Notes on an antibody Fv against hemerythrin

The target was hemerythrin from Hyphomicrobiales, possibly one domain of the full protein.

Target sequence: MSTSKANDTILDVRQIMPHMRHPLIFDTFDQLEPGKSFLVVNDHDPRPLLYRFGINYPGKFDWDYVAKGPEIWKVRISREAE

Starting Fv, heavy then light chain, each numbered sequentially: VH: EVQLVESGGGLVQPGGSLRLSCAASGFTLSSGYIHWVRQAPGKGLEWVAVVFTDIDETNYADSVKGRFTISADTSKNTAYLQMNSLRAEDTAVYYCSRWRVKGGFKFNYWGQGTLVTVSS VL: DIQMTQSPSSLSASVGDRVTITCRASQDIIGFLAWYQQKPGKAPKLLIYSASYLASGVPSRFSGSRSGTDFTLTISSLQPEDFATYYCQQLNLLTDTSTFGQGTKVEIK

In silico complex, binder last:
């Protein structure tokens, strides 16, 4: 299997203090161009983040699990084209 | 066209079992939330169960916990509600409802419902 | 579990009236709220998602708002096709639970 190189900016937050992870991810999303995406790499299911995206960016994002743990979780977060 | 179709309702005696199906077409069930919601005759909507198909996590209303089991089979593009130990108060139209995560939760779909009657 | 208290349970109004329906959560919601319209014999139809966002194809006379634990659906100028029952639904994405309000039946005077 070959994925396109550099299709997504990778944001690995596993070495980031937990309380700083969400602010960093939101800052990254805010800087995305419409239609673009980034890949969050986390050490647990980032489901609480999905909830916060639903509240803070309703209608504006996509969320797609790329890896589903148990050790490594990856979610592609996309900014809707507008 | 996106469509959800419930089936498997019918008349059953108290203590009996039924399995409801929610067949999806026009999209895949590999992502998002599938809920079962019921409505007793002349009554309001009552949430019953959910599966988050992305990671197969489930939960249930207290009124059905231990008796009902929700599942999804993505290879058949179908969600299920296994109902055991049925009671008269379970009589209702049962809807399946889907929330997509894609599009920031703006997409919600419902089937037309299937009637379950629990009566002796 | 979060309880949603919806009011009024029913109301009568004339075409052209402004109609307001309220749901109150029993505690602060760590989730989002949807509004639905349901006509007899039909499945519910989404009107509002995430408290205030209009669903696709829904007329602009419908709007939603939030103040603390109070959520409001407003129909700015009631039309004959708006005769229906309305429900709010709370979705808690952290616990994978949900609750509905009791419903509000809107009848034409």
């Amino acid at each position: 299997m070959s994925t396109s190189k550099a299709n997504d900016t990778i944001l690995d937050v596993r070495q980031i203090m937990p309380h700083m992870r969400h602010p960093l991810i939101f800052d990254t999303f805010d800087q995305l161009e419409p239609g673009k995406s980034f890949l969050v790499v986390n050490d647990h299911d980032p489901r609480p983040l999905l909830y916060r995206f639903g509240i803070n960016y309703p209608g504006k994002f996509d969320w797609d699990y790329v890896a589903k743990g148990p050790e490594i979780w990856k979610v592609r977060i996309s900014r809707e084209a507008e | 066209e996106v469509q959800l179709v419930e089936s498997g309702g019918g008349l059953v005696q108290p203590g009996g079992s039924l399995r409801l199906s929610c067949a999806a077409s026009g999209f895949t069930l590999s992502s998002g939330y599938i809920h079962w919601v019921r409505q007793a005759p002349g009554k309001g909507l009552e949430w019953v169960a959910v599966v988050f198909t992305d990671i197969d996590e489930t939960n249930y209303a207290d009124s059905v916990k231990g008796r009902f089991t929700i599942s999804a089979d993505t290879s058949k593009n179908t969600a299920y509600l296994q109902m055991n130990s049925l009671r008269a108060e379970d009589t209702a139209v049962y809807y399946c409802s889907r929330w997509r995560v894609k599009g920031g939760f703006k997409f919600n779909y419902w089937g037309q419902g299937t009637l379950v009657t629990v009566s002796s | 579990d979060i309880q949603m208290t919806q009011s009024p349970s029913s109301l009568s109004a004339s075409v052209g009236d402004r109609v307001t329906i309220t749901c109150r959560a029993s505690q602060d919601i760590i989730g989002f709220l949807a509004w639905y319209q349901q006509k007899p014999g039909k499945a519910p139809k989404l009107l509002i998602y995430s408290a205030s966002y209009l669903a696709s194809g829904v007329p602009s006379r419908f709007s939603g708002s939030r103040s603390g634990t109070d959520f409001t659906l407003t129909i700015s100028s009631l039309q004959p096709e708006d005769f229906a029952t309305y429900y709010c639904q709370q979705l808690n994405l952290l616990t994978d639970t949900s609750t509905f309000g009791q419903g509000t039946k809107v009848e034409i005077k």

Both the structures and the verdicts on whether a change strengthened, weakened or preserved binding were computed, not measured.

The first mutant carried heavy Y33D/light Y53I. Heavy Tyr33 sits in CDR-H1 and light Tyr53 in CDR-L2. The starting design, which was the first incumbent, had no reliable predicted placement on the target, so neither tyrosine could be assigned a contact. The mutant was a poorer predicted binder, and the incumbent stayed. Its own placement was equally unsettled, so contacts do not explain the result. Each mutation gave up a large aromatic side chain with a hydroxyl, and that loss may have mattered.

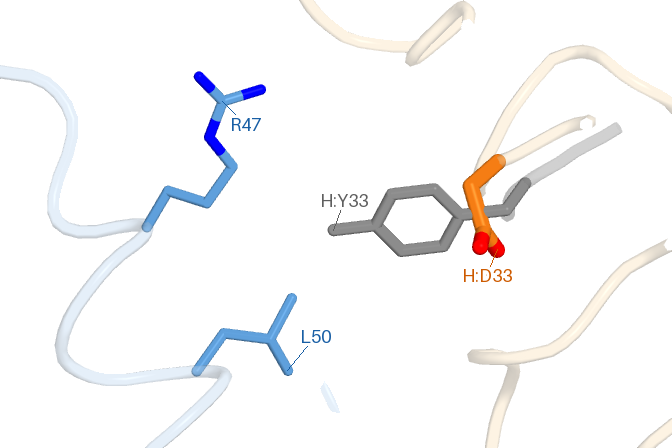
Close-up of heavy Y33D, with the old side chain in gray, the new one in orange and target residues Arg47 and Leu50 in blue. Each close-up shows one of several predicted models, with close polar atoms joined by dashes; some don't hold up in repeat predictions, and the text doesn't count them.

The next mutant, again built on the starting design, combined heavy E57D/heavy G103I/light S50I. Glu57 lies in CDR-H2, Gly103 in CDR-H3 and Ser50 in CDR-L2, and none had a dependable modelled contact. The first mutation shortened an acid, the second put a branched side chain where there had been none, and the third exchanged a small polar group for a greasy one. The combination came out behind in the prediction and was dropped. No trustworthy pose emerged to show why; the new bulk at Gly103 is one possible cause.

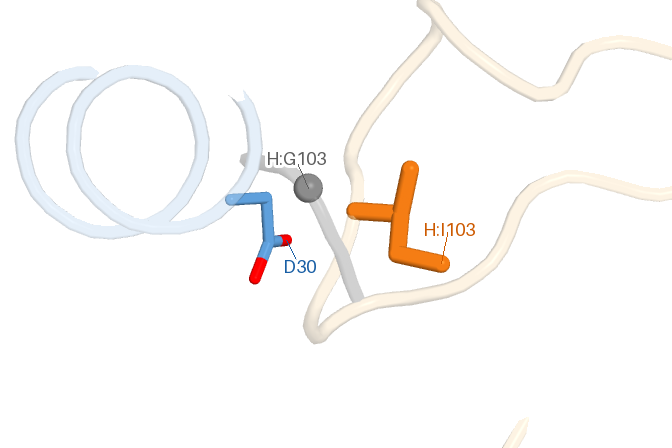
Close-up of heavy G103I, with the old binder laid onto the new pose and target residue Asp30 drawn.

Heavy F52D/light Y53W followed. Phe52 is in CDR-H2, and its contacts, like those of light Tyr53, were still undefined. One mutation replaced an aromatic ring with a short, negatively charged side chain; the other kept an aromatic side chain but made it larger and removed the hydroxyl. This mutant was expected to reduce affinity, and the incumbent was retained. The model again gave no firm contacts. Losing the hydrophobic ring at heavy 52 seems the more drastic change, but the two mutations were not separated.

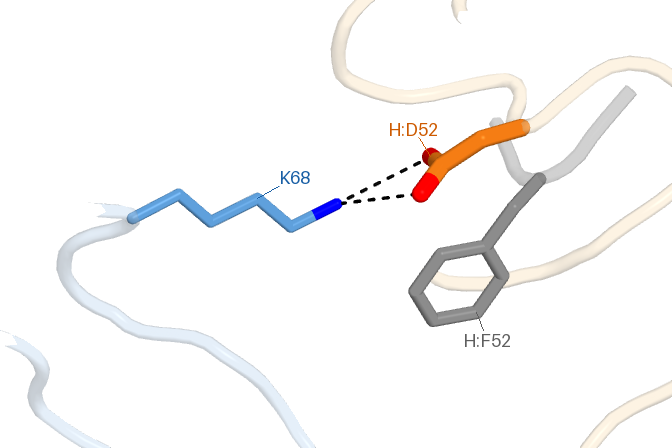
Close-up of heavy F52D, with the old binder laid onto the new pose and target residue Lys68 drawn.

Heavy G103N/light D96W returned to Gly103 in CDR-H3 and also altered Asp96 in CDR-L3. Neither old residue had an assignable contact. Asparagine added a polar side chain to the glycine position, while tryptophan replaced a negative charge with a large aromatic group. The mutant ranked as a poorer predicted binder, and neither mutation was kept. With no settled interface to inspect, the added side chain and the lost charge remained equally plausible reasons.

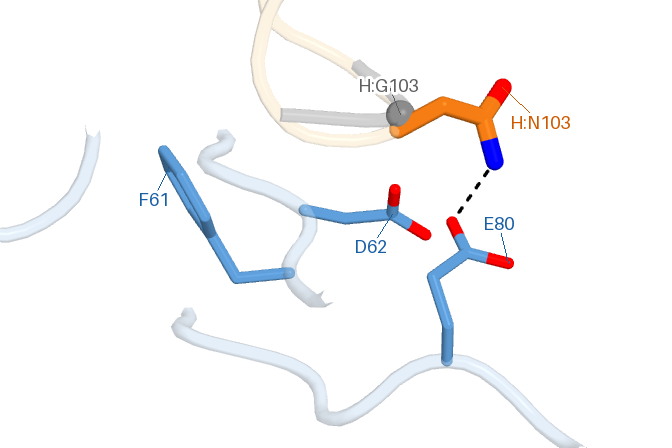
Close-up of heavy G103N, with target residues Phe61, Asp62 and Glu80 drawn.

A triple mutant, heavy Y33N/heavy G103A/light Y53N, swapped both tyrosines for a smaller polar residue and gave Gly103 a single methyl group. The incumbent still offered no reliable contacts for any of the three. In the prediction this mutant also fell behind, and the starting design carried on. Its pose was no clearer. The loss of two aromatic rings is a reasonable suspicion, though the methyl group cannot be excluded.

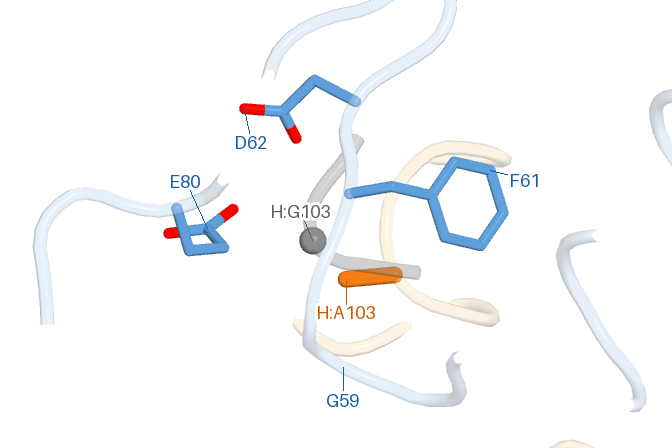
Close-up of heavy G103A, with target residues Gly59, Phe61, Asp62 and Glu80 drawn.

Three enlargements came together in heavy G104H/heavy F105W/light G31Y. Gly104 and Phe105 are neighbors in CDR-H3, and Gly31 is in CDR-L1; what they touched was not yet defined. Both glycines received ring-bearing side chains, and phenylalanine became the bulkier tryptophan. Affinity was expected to drop, so the incumbent remained in place. The contacts were silent on the cause, but crowding would be consistent with three increases in size.

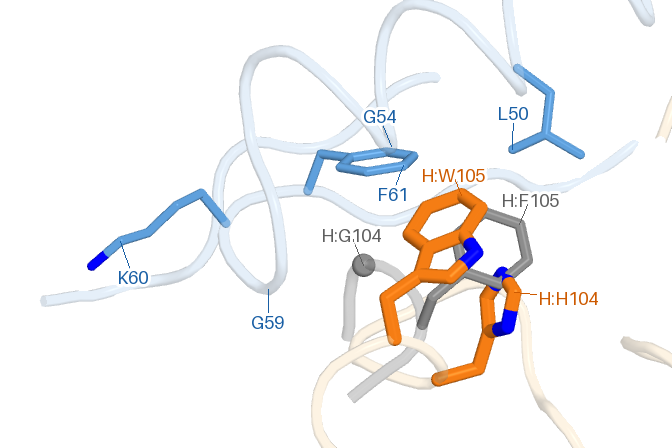
Close-up of heavy F105W and heavy G104H, with target residues Leu50, Gly54, Gly59, Lys60 and Phe61 drawn.

Heavy F52Q/heavy K102N/light I30Y touched three loops: CDR-H2, CDR-H3 and CDR-L1. Phe52 lost its ring to a polar amide, Lys102 lost its positive charge, and Ile30 became a larger aromatic residue. No old contact could be named with confidence. The prediction placed this mutant behind the incumbent, which was kept. Its interface was likewise unresolved. Loss of the ring at heavy 52 or of the charge at heavy 102 could account for the result, but nothing here distinguishes them.

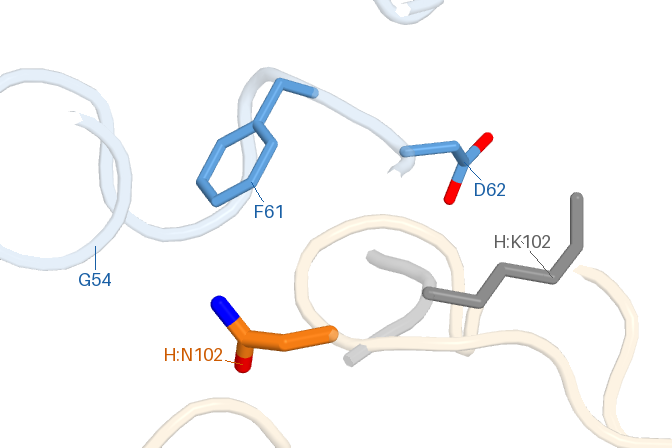
Close-up of heavy K102N, with target residues Gly54, Phe61 and Asp62 drawn.

Heavy F52D then reappeared in a different pairing, heavy F52D/heavy K106R. Lys106 is in CDR-H3, and arginine preserved its positive charge; neither position had a clear contact beforehand. This mutant, too, was a poorer predicted binder and was set aside. No usable pose accompanied the verdict. Because K106R is the milder mutation chemically, the loss of Phe52's ring is the likelier culprit, but that is an inference.

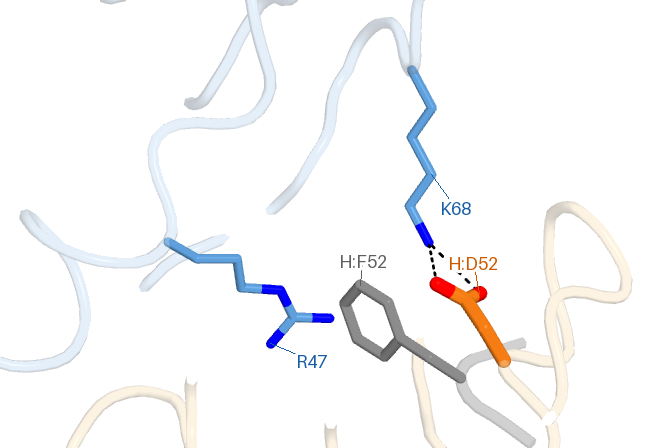
Close-up of heavy F52D, with the old binder laid onto the new pose and target residues Arg47 and Lys68 drawn.

Heavy Y33V/heavy V101I/light L94V involved only hydrophobic replacements. Tyr33 in CDR-H1 lost its ring and hydroxyl, Val101 in CDR-H3 grew by one carbon, and Leu94 in CDR-L3 shrank by one. All three lacked dependable contacts in the incumbent. The mutant came out behind, leaving the starting design in force. The modelled structure gave no explanation. Y33V was the largest chemical change of the three, which makes it a suspect without isolating it.

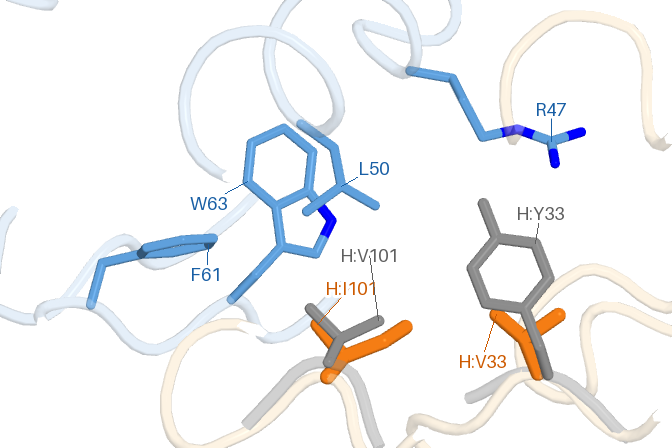
Close-up of heavy V101I and heavy Y33V, with target residues Arg47, Leu50, Phe61 and Trp63 drawn.

Heavy V101L/light G31N also began from residues with no defined contacts. Leucine lengthened the hydrophobic side chain at heavy 101, and asparagine added a polar one at light 31. This mutant was a better predicted binder and became the incumbent, with both mutations carried forward. It also had a readable interface: heavy Leu101 lay against the target's Leu50 and Trp63, while light Asn31 hydrogen-bonded to the target's Tyr51 through both its backbone and its side chain. A likely reason is the pairing of added hydrophobic contact with added polar contact, though the share of each is unknown.

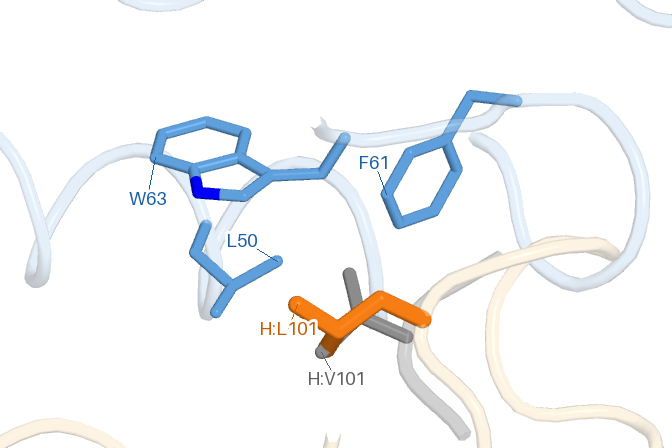
Close-up of heavy V101L, with target residues Leu50, Phe61 and Trp63 drawn.

On this new incumbent, light Y49K/light Y53S changed two tyrosines. Tyr49, a framework residue, rested against the target's Pro58 and Gly59, and Tyr53 in CDR-L2 also met Pro58. The mutant was expected to reduce affinity by a large margin, and the incumbent stood. The confident placement disappeared, leaving no contacts for Lys49 or Ser53. Replacing two aromatic surfaces with a charged chain and a very small polar one probably suited the proline poorly.

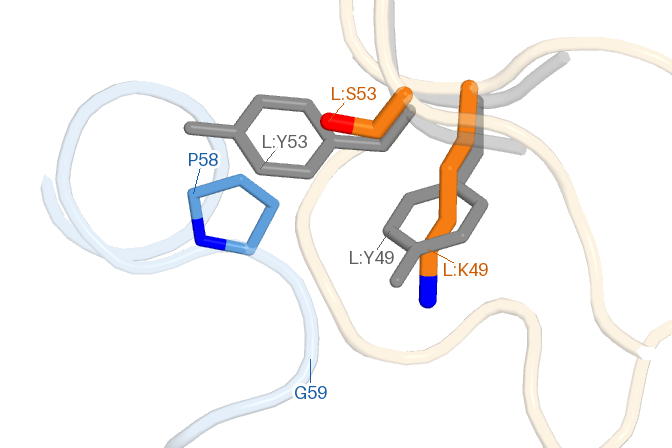
Close-up of light Y49K and light Y53S, with the mutant laid onto the earlier design's pose and target residues Pro58 and Gly59 drawn.

Heavy Y33H/light I30F came next. In the incumbent, heavy Tyr33 hydrogen-bonded to the target's Arg47, while light Ile30 touched Tyr51 and made a backbone hydrogen bond to it. Both replacements were aromatic. The mutant nevertheless ranked far behind in the prediction, so neither mutation was adopted. No reliable contacts survived at either position. Histidine lacks tyrosine's hydroxyl, which may have contributed, but the effect of phenylalanine was not tested separately.

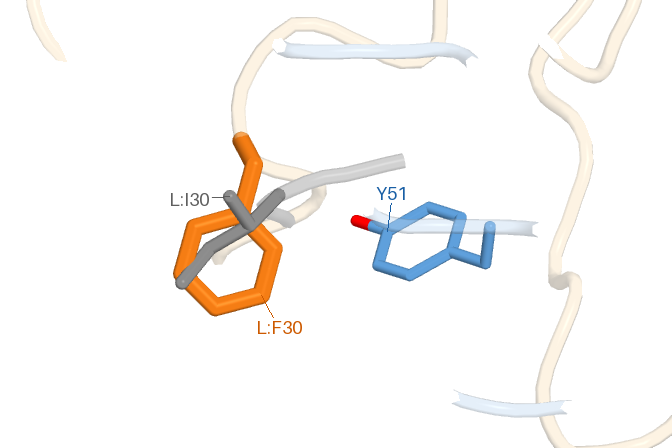
Close-up of light I30F, with the mutant laid onto the earlier design's pose and target residue Tyr51 drawn.

Light I30H/light F32Y stayed within CDR-L1. Ile30 had the Tyr51 contacts just described, and Phe32 made only faint contact with the target's Tyr51, Gly54 and Ile55. The mutant was a far better predicted binder and became the incumbent with both mutations. His30 now packed against Tyr51 and Ile55, although its backbone hydrogen bond was gone. Tyr32 packed against Tyr51, Gly54 and Ile55 and hydrogen-bonded to Tyr51's backbone. Elsewhere, light Asn31 gained side-chain hydrogen bonds to the backbones of Gly54 and Ile55, heavy Leu101 gained a backbone-to-backbone bond with Trp63, and light Leu93 lost its packing on Tyr51. Adding polar groups while keeping or gaining a ring plausibly helped.

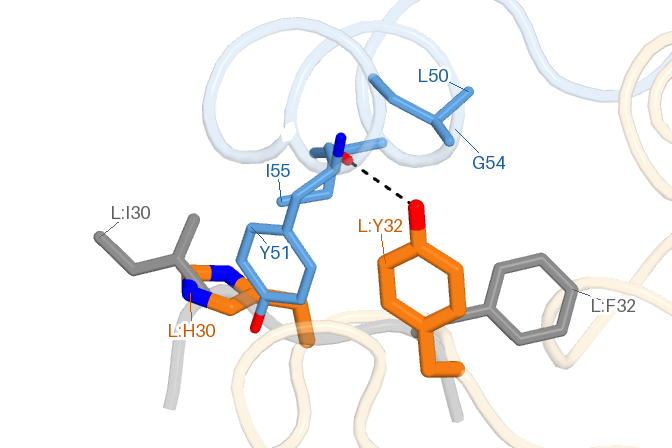
Close-up of light F32Y and light I30H, with target residues Leu50, Tyr51, Gly54 and Ile55 drawn.

Heavy T53L/light L93I/light T95I made two polar positions hydrophobic and changed the branching of a third side chain. Heavy Thr53 and light Thr95 had no lasting target contact; light Leu93 made a backbone hydrogen bond to Arg47. The mutant came out ahead, and all three mutations were carried forward. Ile93 kept that bond and packed against Leu50 and Tyr51, whereas Leu53 and Ile95 still made no steady contact. Heavy Ile55 gained packing on Tyr65, but heavy Glu57 came near the like-charged Asp45. Bonds from heavy Tyr33 to Arg47, heavy Leu101 to Trp63 and light Asn31 to Ile55 were lost. The new hydrophobic contact at light 93 is the clearest candidate reason, not a proven one.

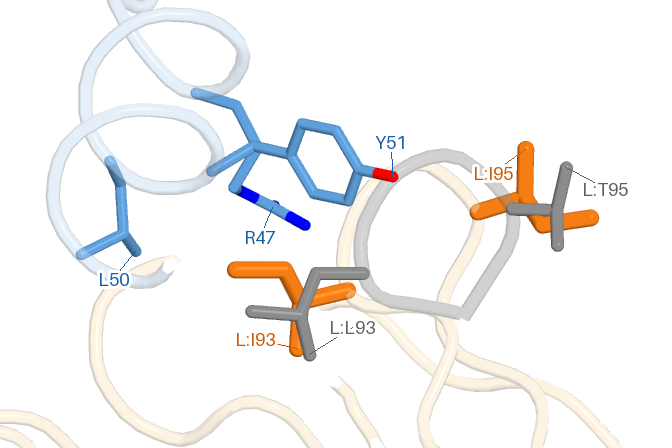
Close-up of light L93I and light T95I, with target residues Arg47, Leu50 and Tyr51 drawn.

Heavy D54E/heavy G104N lengthened an acid in CDR-H2 and added a side chain in CDR-H3. Asp54 packed on the target's Tyr65 and made a backbone hydrogen bond to Lys68; Gly104 shared backbone-to-backbone bonds with Gly59 and Phe61. The mutant was a much poorer predicted binder, and the incumbent was unchanged. Glu54 retained both contacts of Asp54. Asn104 packed on Phe61 but lost the backbone bonds, while heavy Ile55 lost Tyr65 and heavy Phe105 lost Leu50. The side chain at 104 may have disturbed the loop, though D54E was present too.

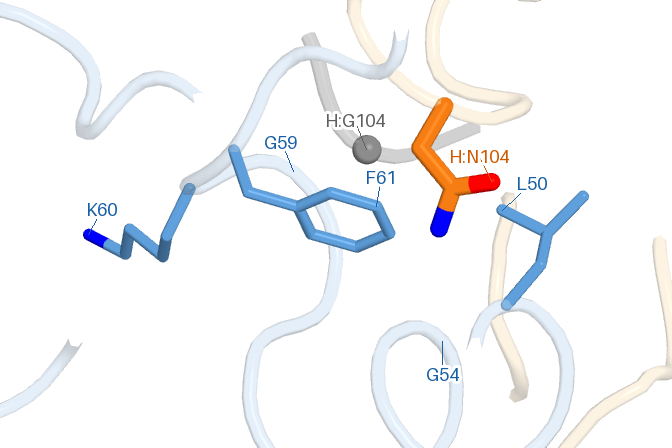
Close-up of heavy G104N, with target residues Leu50, Gly54, Gly59, Lys60 and Phe61 drawn.

That was the last mutant. The best design overall was therefore the one that gained heavy T53L/light L93I/light T95I, on top of heavy V101L and light G31N/I30H/F32Y. It was a far better predicted binder than the starting design.

Final Fv, heavy then light chain: VH: EVQLVESGGGLVQPGGSLRLSCAASGFTLSSGYIHWVRQAPGKGLEWVAVVFLDIDETNYADSVKGRFTISADTSKNTAYLQMNSLRAEDTAVYYCSRWRLKGGFKFNYWGQGTLVTVSS VL: DIQMTQSPSSLSASVGDRVTITCRASQDIHNYLAWYQQKPGKAPKLLIYSASYLASGVPSRFSGSRSGTDFTLTISSLQPEDFATYYCQQLNILIDTSTFGQGTKVEIK

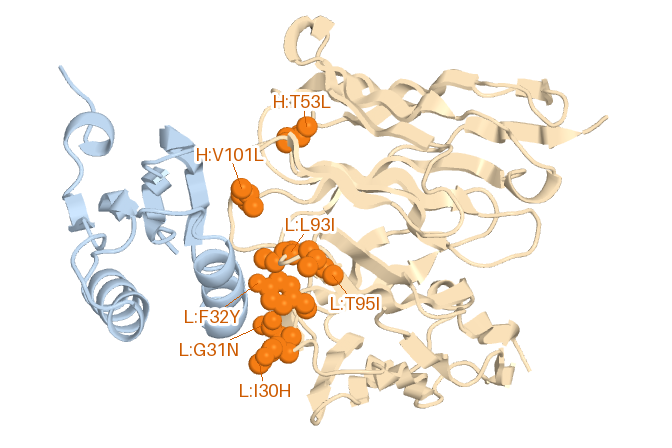
The whole final complex, with the target in pale blue, the binder in pale orange and the side chains that differ from the start shown as orange spheres.

For this target, the predictions favor a heavy chain that keeps glycine at 103 and 104, where backbone bonds reach Gly59, Phe61 and Asp62; every mutant with a side chain added at either position ranked behind, always alongside other mutations. They favor leucine at heavy 101 against Trp63, phenylalanine at 105 against Leu50, Gly54 and Phe61, and lysine at 102 near the acidic Asp62 and Glu80. In CDR-H2, Phe52 packs on Arg47 and Tyr65, and its polar or acidic replacements all appeared in poorer predicted binders. Tyr33 is also best left alone, although its bond to Arg47 was absent from the final model.

On the light chain, the favored CDR-L1 has histidine at 30, asparagine at 31 and tyrosine at 32, joining ring contacts with hydrogen bonds around Tyr51, Gly54 and Ile55. Tyrosines at 49 and 53 suit Pro58 and Gly59, isoleucine at 93 suits Leu50 and Tyr51, and an acid at 96 can pair with Arg47. The changes to avoid are bulk at the CDR-H3 glycines, loss of the aromatic residues at heavy 52 and light 49 and 53, and loss of charge at heavy 102 or light 96. Most of these mutations were tried in combination, so each remains a predicted preference, not an isolated effect.